The target was a DUF2914 domain-containing protein from Campylobacterales: MKKILLFMLLLSLSLFAQENKPEVDCLILEDENSIICKYILSRETTDKNITFEWIDPEGNVSRTKDVVVLSNHGSAYDFRYINGRQKGIWTFRVIDNNQIYKTEFEIK

The starting binder was a nanobody: QVQLQESGGGLVQPGGSLRLSCAASGFTFSGPGMNWVRQAPEKGLEWVSAIDLEEGELYYKDSVKGRFTVSRDNAKNTLYLQMNSLKPEDAAQYYCAKHIFGDGSPSLYRGQGTQVTVSS

In silico complex, binder last:
Amino acid sequence: MKKILLFMLLLSLSLFAQENKPEVDCLILEDENSIICKYILSRETTDKNITFEWIDPEGNVSRTKDVVVLSNHGSAYDFRYINGRQKGIWTFRVIDNNQIYKTEFEIK
Amino acid sequence: QVQLQESGGGLVQPGGSLRLSCAASGFTFSGPGMNWVRQAPEKGLEWVSAIDLEEGELYYKDSVKGRFTVSRDNAKNTLYLQMNSLKPEDAAQYYCAKHIFGDGSPSLYRGQGTQVTVSS
């Protein structure tokens, strides 16, 4: 009884321990000449400073943007136009305190 | 409340010119900028031009580059598209469009559009 109850409690804690991990994704909308990059993070009770970086296919930082995620907000965005940008594999990188999250997208 | 109203469309002969206007309200006329898009009958939306106020750059679809000029008047909160050397393939309903980003999904705002007709 106690071991079974403790096991069910530990299974419950394990399910709750699967935190929502931050998510980074970029969408290319050719009809709108748009690249929309989204960072999803846990909502916090205070404002949070983060940094977005766009890294071109040669590995150079093409854009850096400092963003304040307001308290109780769970997402932030950055935007660039497709036209005129170097073709190839790009990286969108998020620096959130000591954590780095990134995704790749291709401009064809 | 975001509102966009296009005007300045009309009928023009090939090689002619038109100047489109987009009066904007309900947001700060700043940030990533605004776009011109167009839609011909039974076709999808096609991006045409944009002005990016954060990066200070102008953008054009290749087929209109050198013929179209995008600009703005901050005092009037108005976006312009000067269209020169118009061709039959430029005939479409023209819209100005703005992405607004906040917490949650981004919103795309467009006006009702203005018609450009190019007679052959």
């Amino acid at each position: 009884m106690k071991k079974i109850l403790l096991f069910m409690l530990l299974l419950s804690l394990s399910l709750f321990a699967q935190e929502n991990k931050p998510e980074v994704d970029c969408l290319i909308l050719e009809d709108e000449n748009s690249i929309i990059c989204k960072y999803i993070l846990s909502r916090e009770t205070t404002d949070k400073n983060i940094t977005f970086e766009w890294i071109d296919p040669e590995g150079n930082v093409s854009r850096t943007k400092d963003v304040v995620v307001l308290s109780n907000h769970g997402s932030a965005y950055d935007f660039r136009y497709i036209n005129g940008r170097q073709k190839g594999i790009w990286t969108f990188r998020v620096i959130d305190n000591n954590q780095i999250y990134k995704t790749e997208f291709e401009i064809k | 409340q975001v509102q966009l109203q296009e005007s300045g469309g009309g009928l023009v002969q090939p090689g002619g010119s038109l100047r489109l206007s987009c009066a904007a309200s309900g947001f700060t006329f700043s940030g990533p900028g605004m776009n011109w898009v167009r839609q011909a009958p039974e076709k999808g939306l096609e991006w045409v031009s944009a002005i990016d106020l954060e990066e200070g750059e102008l953008y054009y679809k290749d087929s209109v580059k050198g013929r179209f000029t995008v600009s703005r008047d901050n005092a009037k909160n108005t976006l312009y598209l000067q269209m020169n050397s118009l061709k039959p393939e430029d005939a479409a309903q023209y819209y100005c469009a703005k992405h607004i980003f906040g917490d949650g999904s981004p919103s795309l705002y467009r006006g009702q559009g203005t018609q450009v007709t190019v007679s052959s």

The site centred on a target strand bearing Y77, F79 and Y81, flanked by charged target residues including E32, R43, R63 and K65. All three CDRs of the nanobody and part of its framework met this surface.

Nothing was tested in the laboratory, so all structures and effects on binding are computed predictions. Numbering is sequential along each chain and follows no antibody scheme. All substitutions were in the binder, and each variant was compared with the baseline, the best design up to that point.

## Variant 1: D52N, Y59D, D103Y

Binder D52 grazed target Y81, Y59 contacted target Y81, N83 and R85, and D103 formed a salt bridge with target R43 and hydrogen bonds to G74 and S75. The variant was a far poorer predicted binder and could not be placed reliably. Losing the contacts of Y59 or D103 may have been responsible.

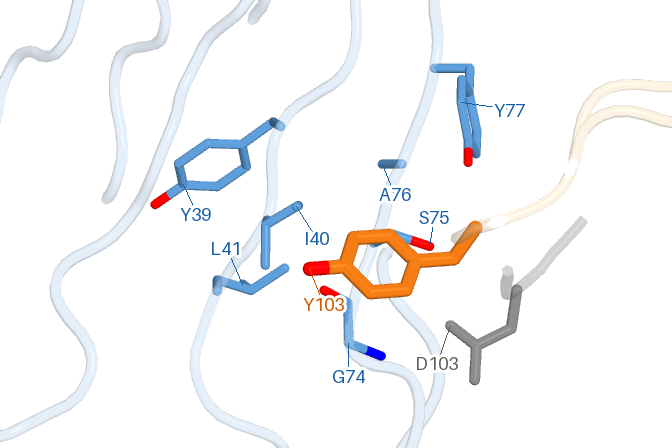
D103Y overlaid on the baseline pose near target G74, S75 and Y77, with the old side chain gray, the new one orange and target residues blue. The close-ups each come from a single predicted structure, whose polar contacts are dashed; the text counts only contacts that most of the models share.

## Variant 2: D52E, Y59F, F101Y

Positions 52 and 59, beside target Y81, changed along with F101, which rested against target I36, Y77 and F79. Though conservative, the set was predicted to be highly damaging and gave no dependable pose. Removing a hydrogen-bonding hydroxyl at 59 or burying one at 101 could each have been costly.

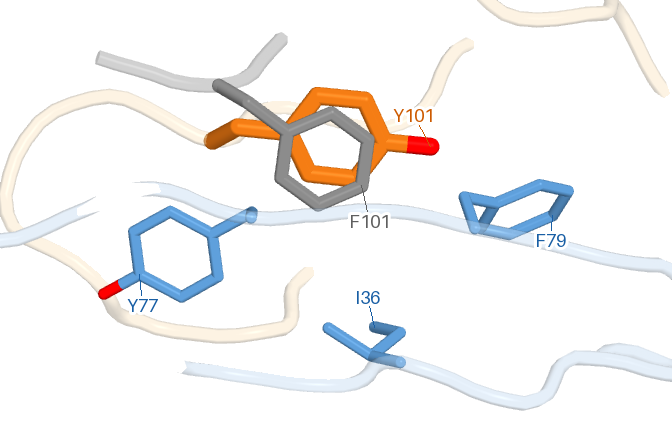
F101Y overlaid on the baseline pose among target I36, Y77 and F79.

## Variant 3: P32V

In CDR1, P32 lay against target F79. Valine was predicted to be very harmful, leaving the binding mode uncertain. Since both residues are nonpolar, proline's ring shape or its restraint of the loop probably mattered.

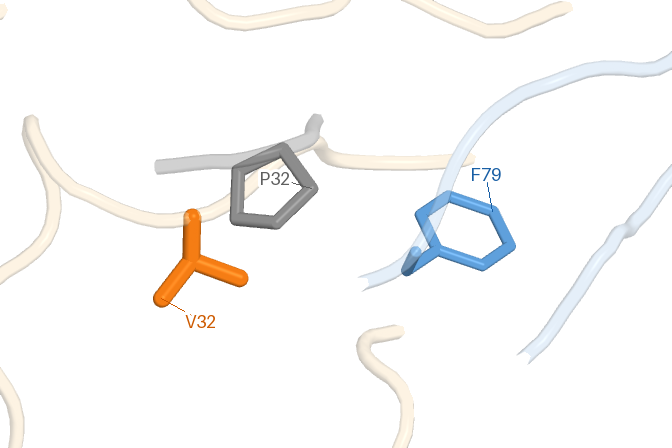
P32V beside target F79.

## Variant 4: A50S, E55P, S105R

Binder A50 touched target Y81, E55 paired with target R63 and R80, and S105 brushed target Y77. A much poorer predicted binder resulted, with no settled pose. Proline removed a complementary charge and may have distorted CDR2, though its effect was not isolated.

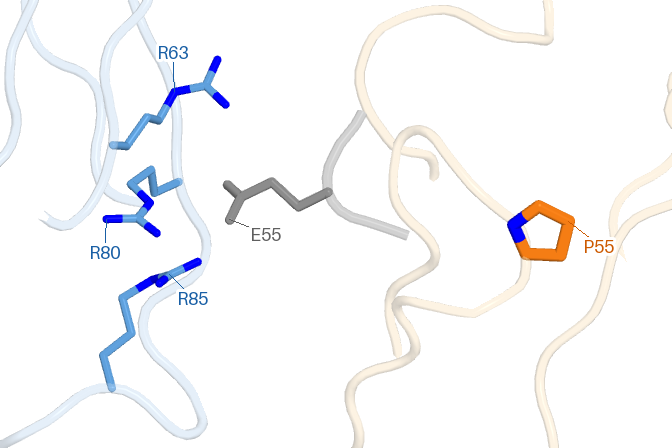
E55P overlaid on the baseline pose near target R63, R80 and R85.

## Variant 5: E54W

E54 in CDR2 formed salt bridges with target R63 and K65. Tryptophan was predicted to be harmful, and its contacts could not be assigned. A neutral ring was probably a poor replacement for an acid facing basic residues.

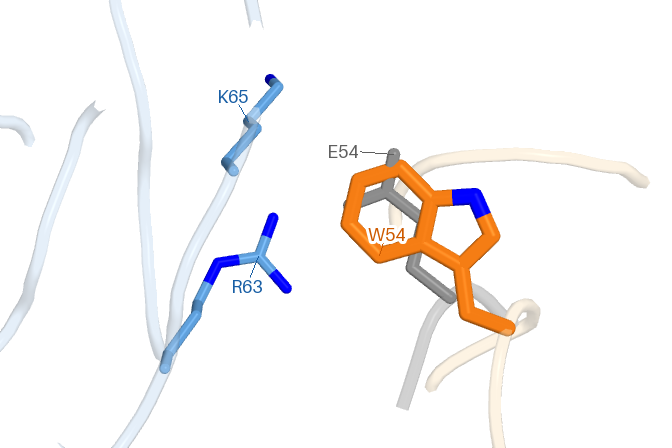
E54W beside target R63 and K65.

## Variant 6: H99R, S107K

In CDR3, H99 leaned on target F79, while S107 made no lasting contact. The pair was predicted to be helpful and entered the baseline. R99 formed a salt bridge with target E32 and lay against I36, whereas K107 found no steady partner. The new charge pair was the likelier explanation, although neither substitution was tried alone.

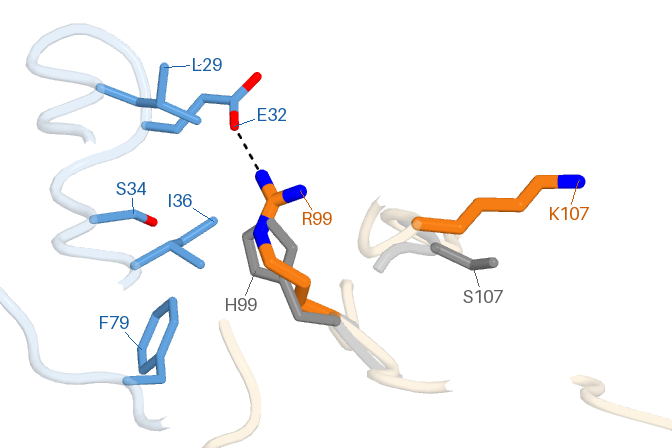
H99R and S107K with target E32, I36 and F79.

## Variant 7: N35R, D52L, F101Q

Binder N35 hydrogen-bonded to target Y81, D52 skimmed the same ring, and F101 covered target I36, Y77 and F79. This combination was predicted to be severely damaging, and no clear pose emerged. Arginine may have crowded target Y81, and polar glutamine probably suited the hydrophobic patch badly.

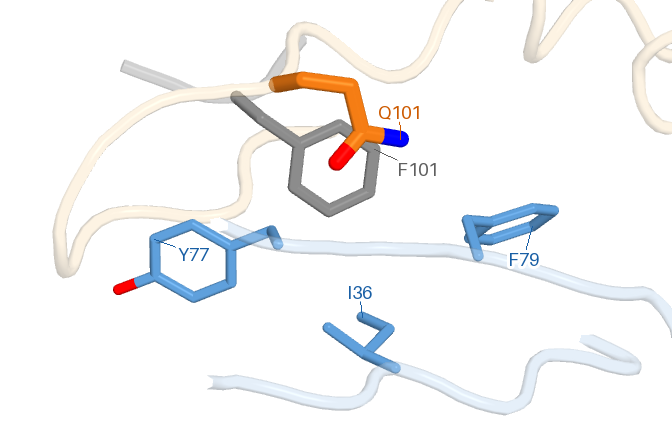
F101Q overlaid on the baseline pose among target I36, Y77 and F79.

## Variant 8: D52M, E54Y, E57Y

Of these CDR2 acids, D52 scarcely reached target Y81, E54 paired with target R63 and K65, and E57 had no regular partner. Replacing them gave a far poorer predicted binder of uncertain placement. The loop had probably lost too much negative charge opposite a basic surface.

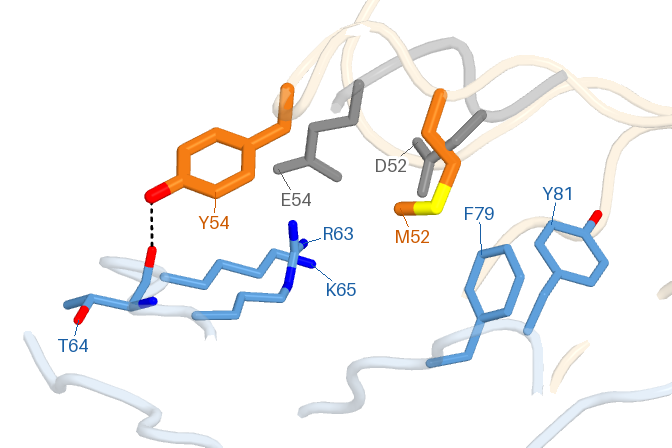
E54Y and D52M near target R63, K65 and Y81.

## Variant 9: A50M, Y59M, P106W

Binder A50 and Y59 sat against target Y81, Y59 also hydrogen-bonded to target R85, and P106 rested on target Y77. The substitutions were predicted to be very harmful and yielded no trustworthy complex. There may have been too little room for larger side chains at 50 and 106.

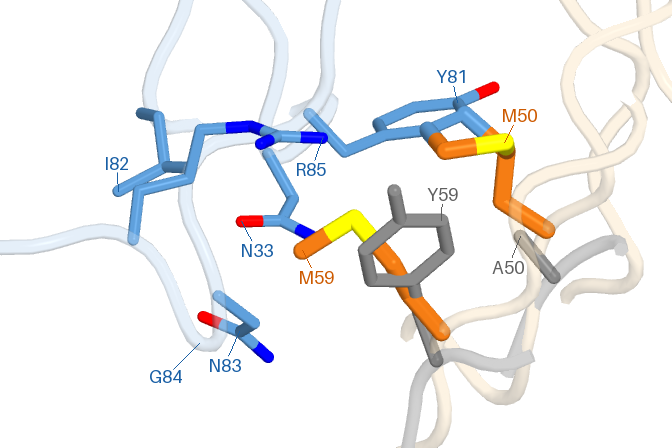
Y59M and A50M around target Y81, N83 and R85.

## Variant 10: G104R

G104 in CDR3 hydrogen-bonded to target Y77 through its backbone. Arginine made a far better predicted binder and was carried forward. R104 lay along target I40, G74 and S75, hydrogen-bonded to the backbone of L41 and G74, and used its own backbone to bond to S75. Binder D103 and S105 gained hydrogen bonds to target S75 and Y77, respectively. The added packing and bonding apparently outweighed any repulsion from nearby target R43.

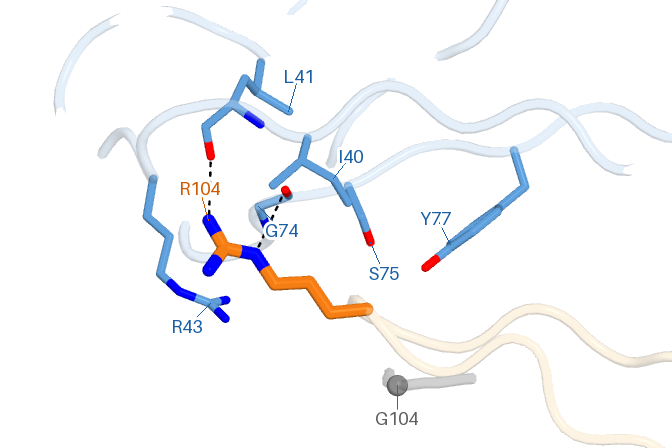
G104R with target I40, L41, R43, G74 and S75.

## Variant 11: N35D, Y59R, G102F

Binder N35 hydrogen-bonded to target Y81, Y59 lay against target Y81 and N83, and G102 grazed target S75 and Y77. The set was predicted to be advantageous, and the variant became the baseline. D35 and R59 both kept contact with target Y81, and R59 hydrogen-bonded to the backbone of target N83 despite the like charge of R85 nearby. F102 remained marginal. Binder P32 and R99 regained contact with target F79, while S105 lost its bond to target Y77. A better fit around target F79 and Y81 may explain the gain, but no single substitution could be credited.

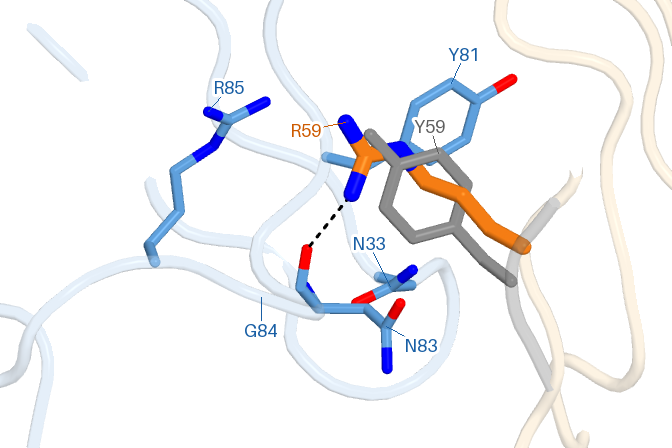
Y59R beside target Y81, N83 and R85.

## Variant 12: D103W

Binder D103 paired with target R43, touched H73 and hydrogen-bonded to G74 and S75. Tryptophan was predicted to be highly damaging, with no reliable pose. The small acid probably anchored CDR3 through polar bonds that a bulky ring could not reproduce.

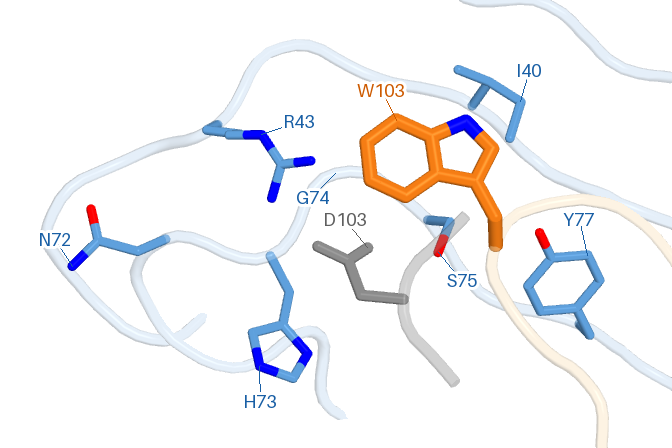
D103W overlaid on the baseline pose near target R43, H73, G74 and S75.

## Variant 13: P32V, D52A, D103Q

Binder P32 touched target F79, D52 now rested on target Y81, and D103 held its network around target R43. The result was a much poorer predicted binder without a defined pose. Judging from variant 3, P32V might have sufficed, so the other effects remained unclear.

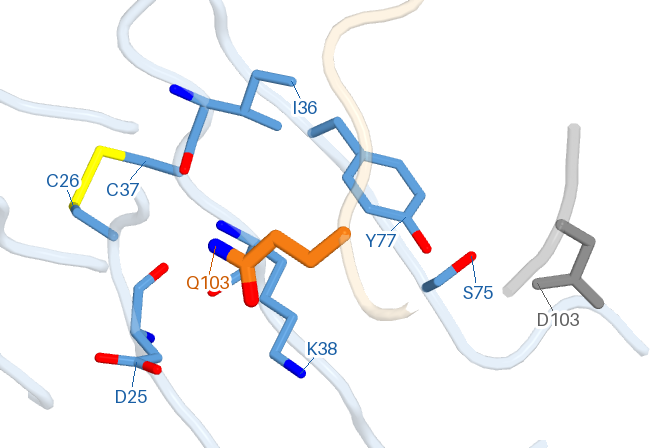
D103Q overlaid on the baseline pose near target K38, S75 and Y77.

## Variant 14: D35N, R59Y

These reversions left F102 in place but removed D35, hydrogen-bonded to target Y81, and R59, bonded to the backbone of target N83. Together they were predicted to be harmful. N35 only brushed target E32 and Y81, and Y59 touched just Y81. Binder L108 gained contact with target E32, but D52 lost its packing and E54 its salt bridges. D35, R59 or both therefore seemed to help seat CDR2.

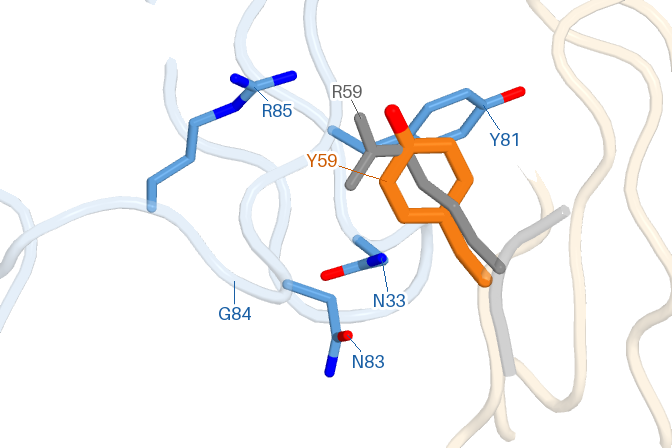
R59Y beside target Y81, N83 and R85.

## Variant 15: P32I, D103Q, S105K

Binder P32 met target F79, D103 bridged to target R43, and S105 lay at the edge of target Y77. Changing them was predicted to be very harmful and left the complex unresolved. This fitted the earlier signs that both the proline and the aspartate mattered.

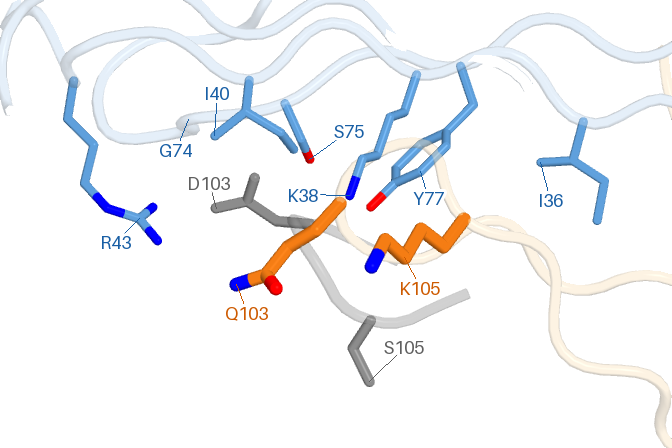
D103Q and S105K overlaid on the baseline pose near target R43, S75 and Y77.

## Variant 16: I51Q

I51 in CDR2 made only glancing contact with target Y81. Glutamine produced a far poorer predicted binder with no convincing placement. The contacts did not explain this. The position usually faces a nanobody's core, so a polar residue may have unsettled the loop.

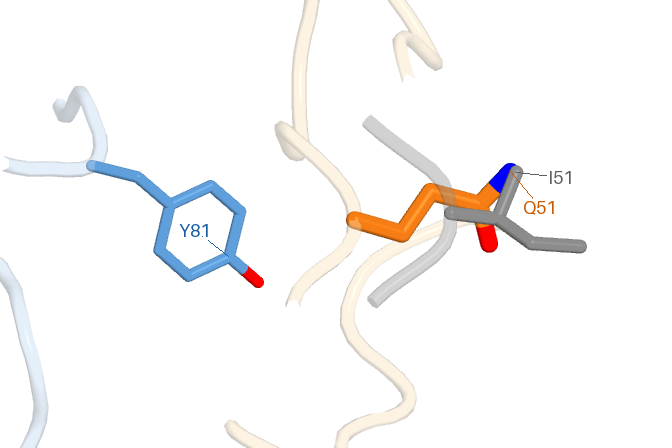
I51Q near target Y81.

## Variant 17: D35S, A50L, F101V

Binder D35 and A50 contacted target Y81, while F101 spanned target I36, Y77 and F79. The substitutions were predicted to be severely damaging, and no firm pose was found. Serine and valine may have been too short to keep the contacts, and leucine too large to fit.

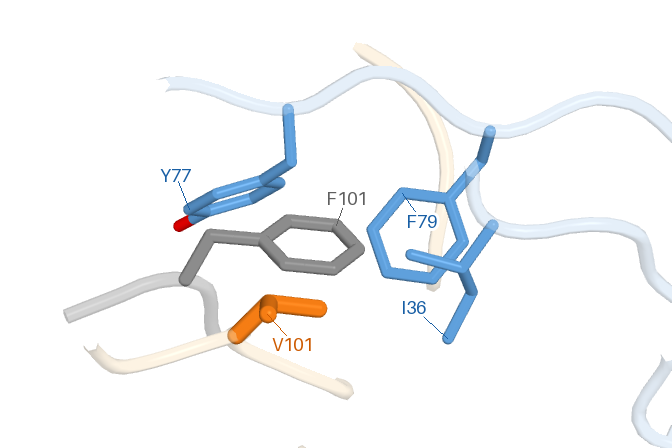
F101V among target I36, Y77 and F79.

## The resulting design

The best design was variant 11, a far better predicted binder than the start, with a confidently modelled interface. It carried N35D, Y59R, H99R, G102F, G104R and S107K.

Its sequence was: QVQLQESGGGLVQPGGSLRLSCAASGFTFSGPGMDWVRQAPEKGLEWVSAIDLEEGELRYKDSVKGRFTVSRDNAKNTLYLQMNSLKPEDAAQYYCAKRIFFDRSPKLYRGQGTQVTVSS

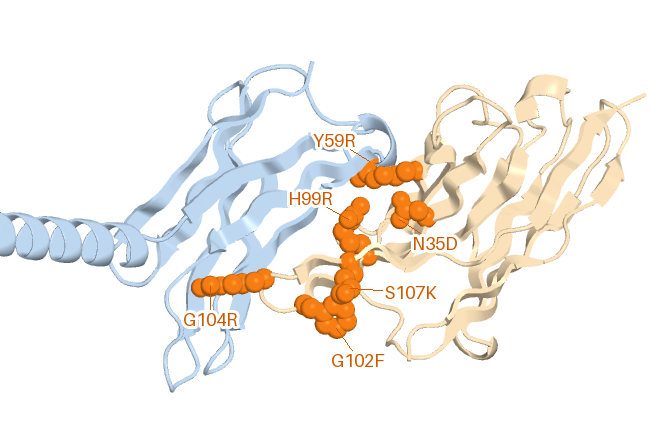
The final complex, with the target pale blue, the binder pale orange and side chains that differ from the start as orange spheres.

The predictions favor a binder that covers the target's aromatic strand and matches the charges around it. At the centre, they favor proline at 32 against target F79, phenylalanine at 101 over target I36, Y77 and F79, a small residue at 50 beside target Y81, and proline at 106 on target Y77. Only the first was examined alone. Binder D35 and R59 are favored as a pair, hydrogen-bonding to target Y81 and N83.

At the rim, the predictions favor acids at 54 and 55 facing target R63, K65, R80 and R85, aspartate at 103 facing target R43, and probably arginine at 99 facing target E32. Arginine at 104, long enough to lie along target I40 and bond to the nearby backbone, gave the clearest predicted gain. The predictions argue against trading E54 or D103 for aromatic bulk, replacing P32 with a branched side chain, or making I51 polar, however slight its contact with the target.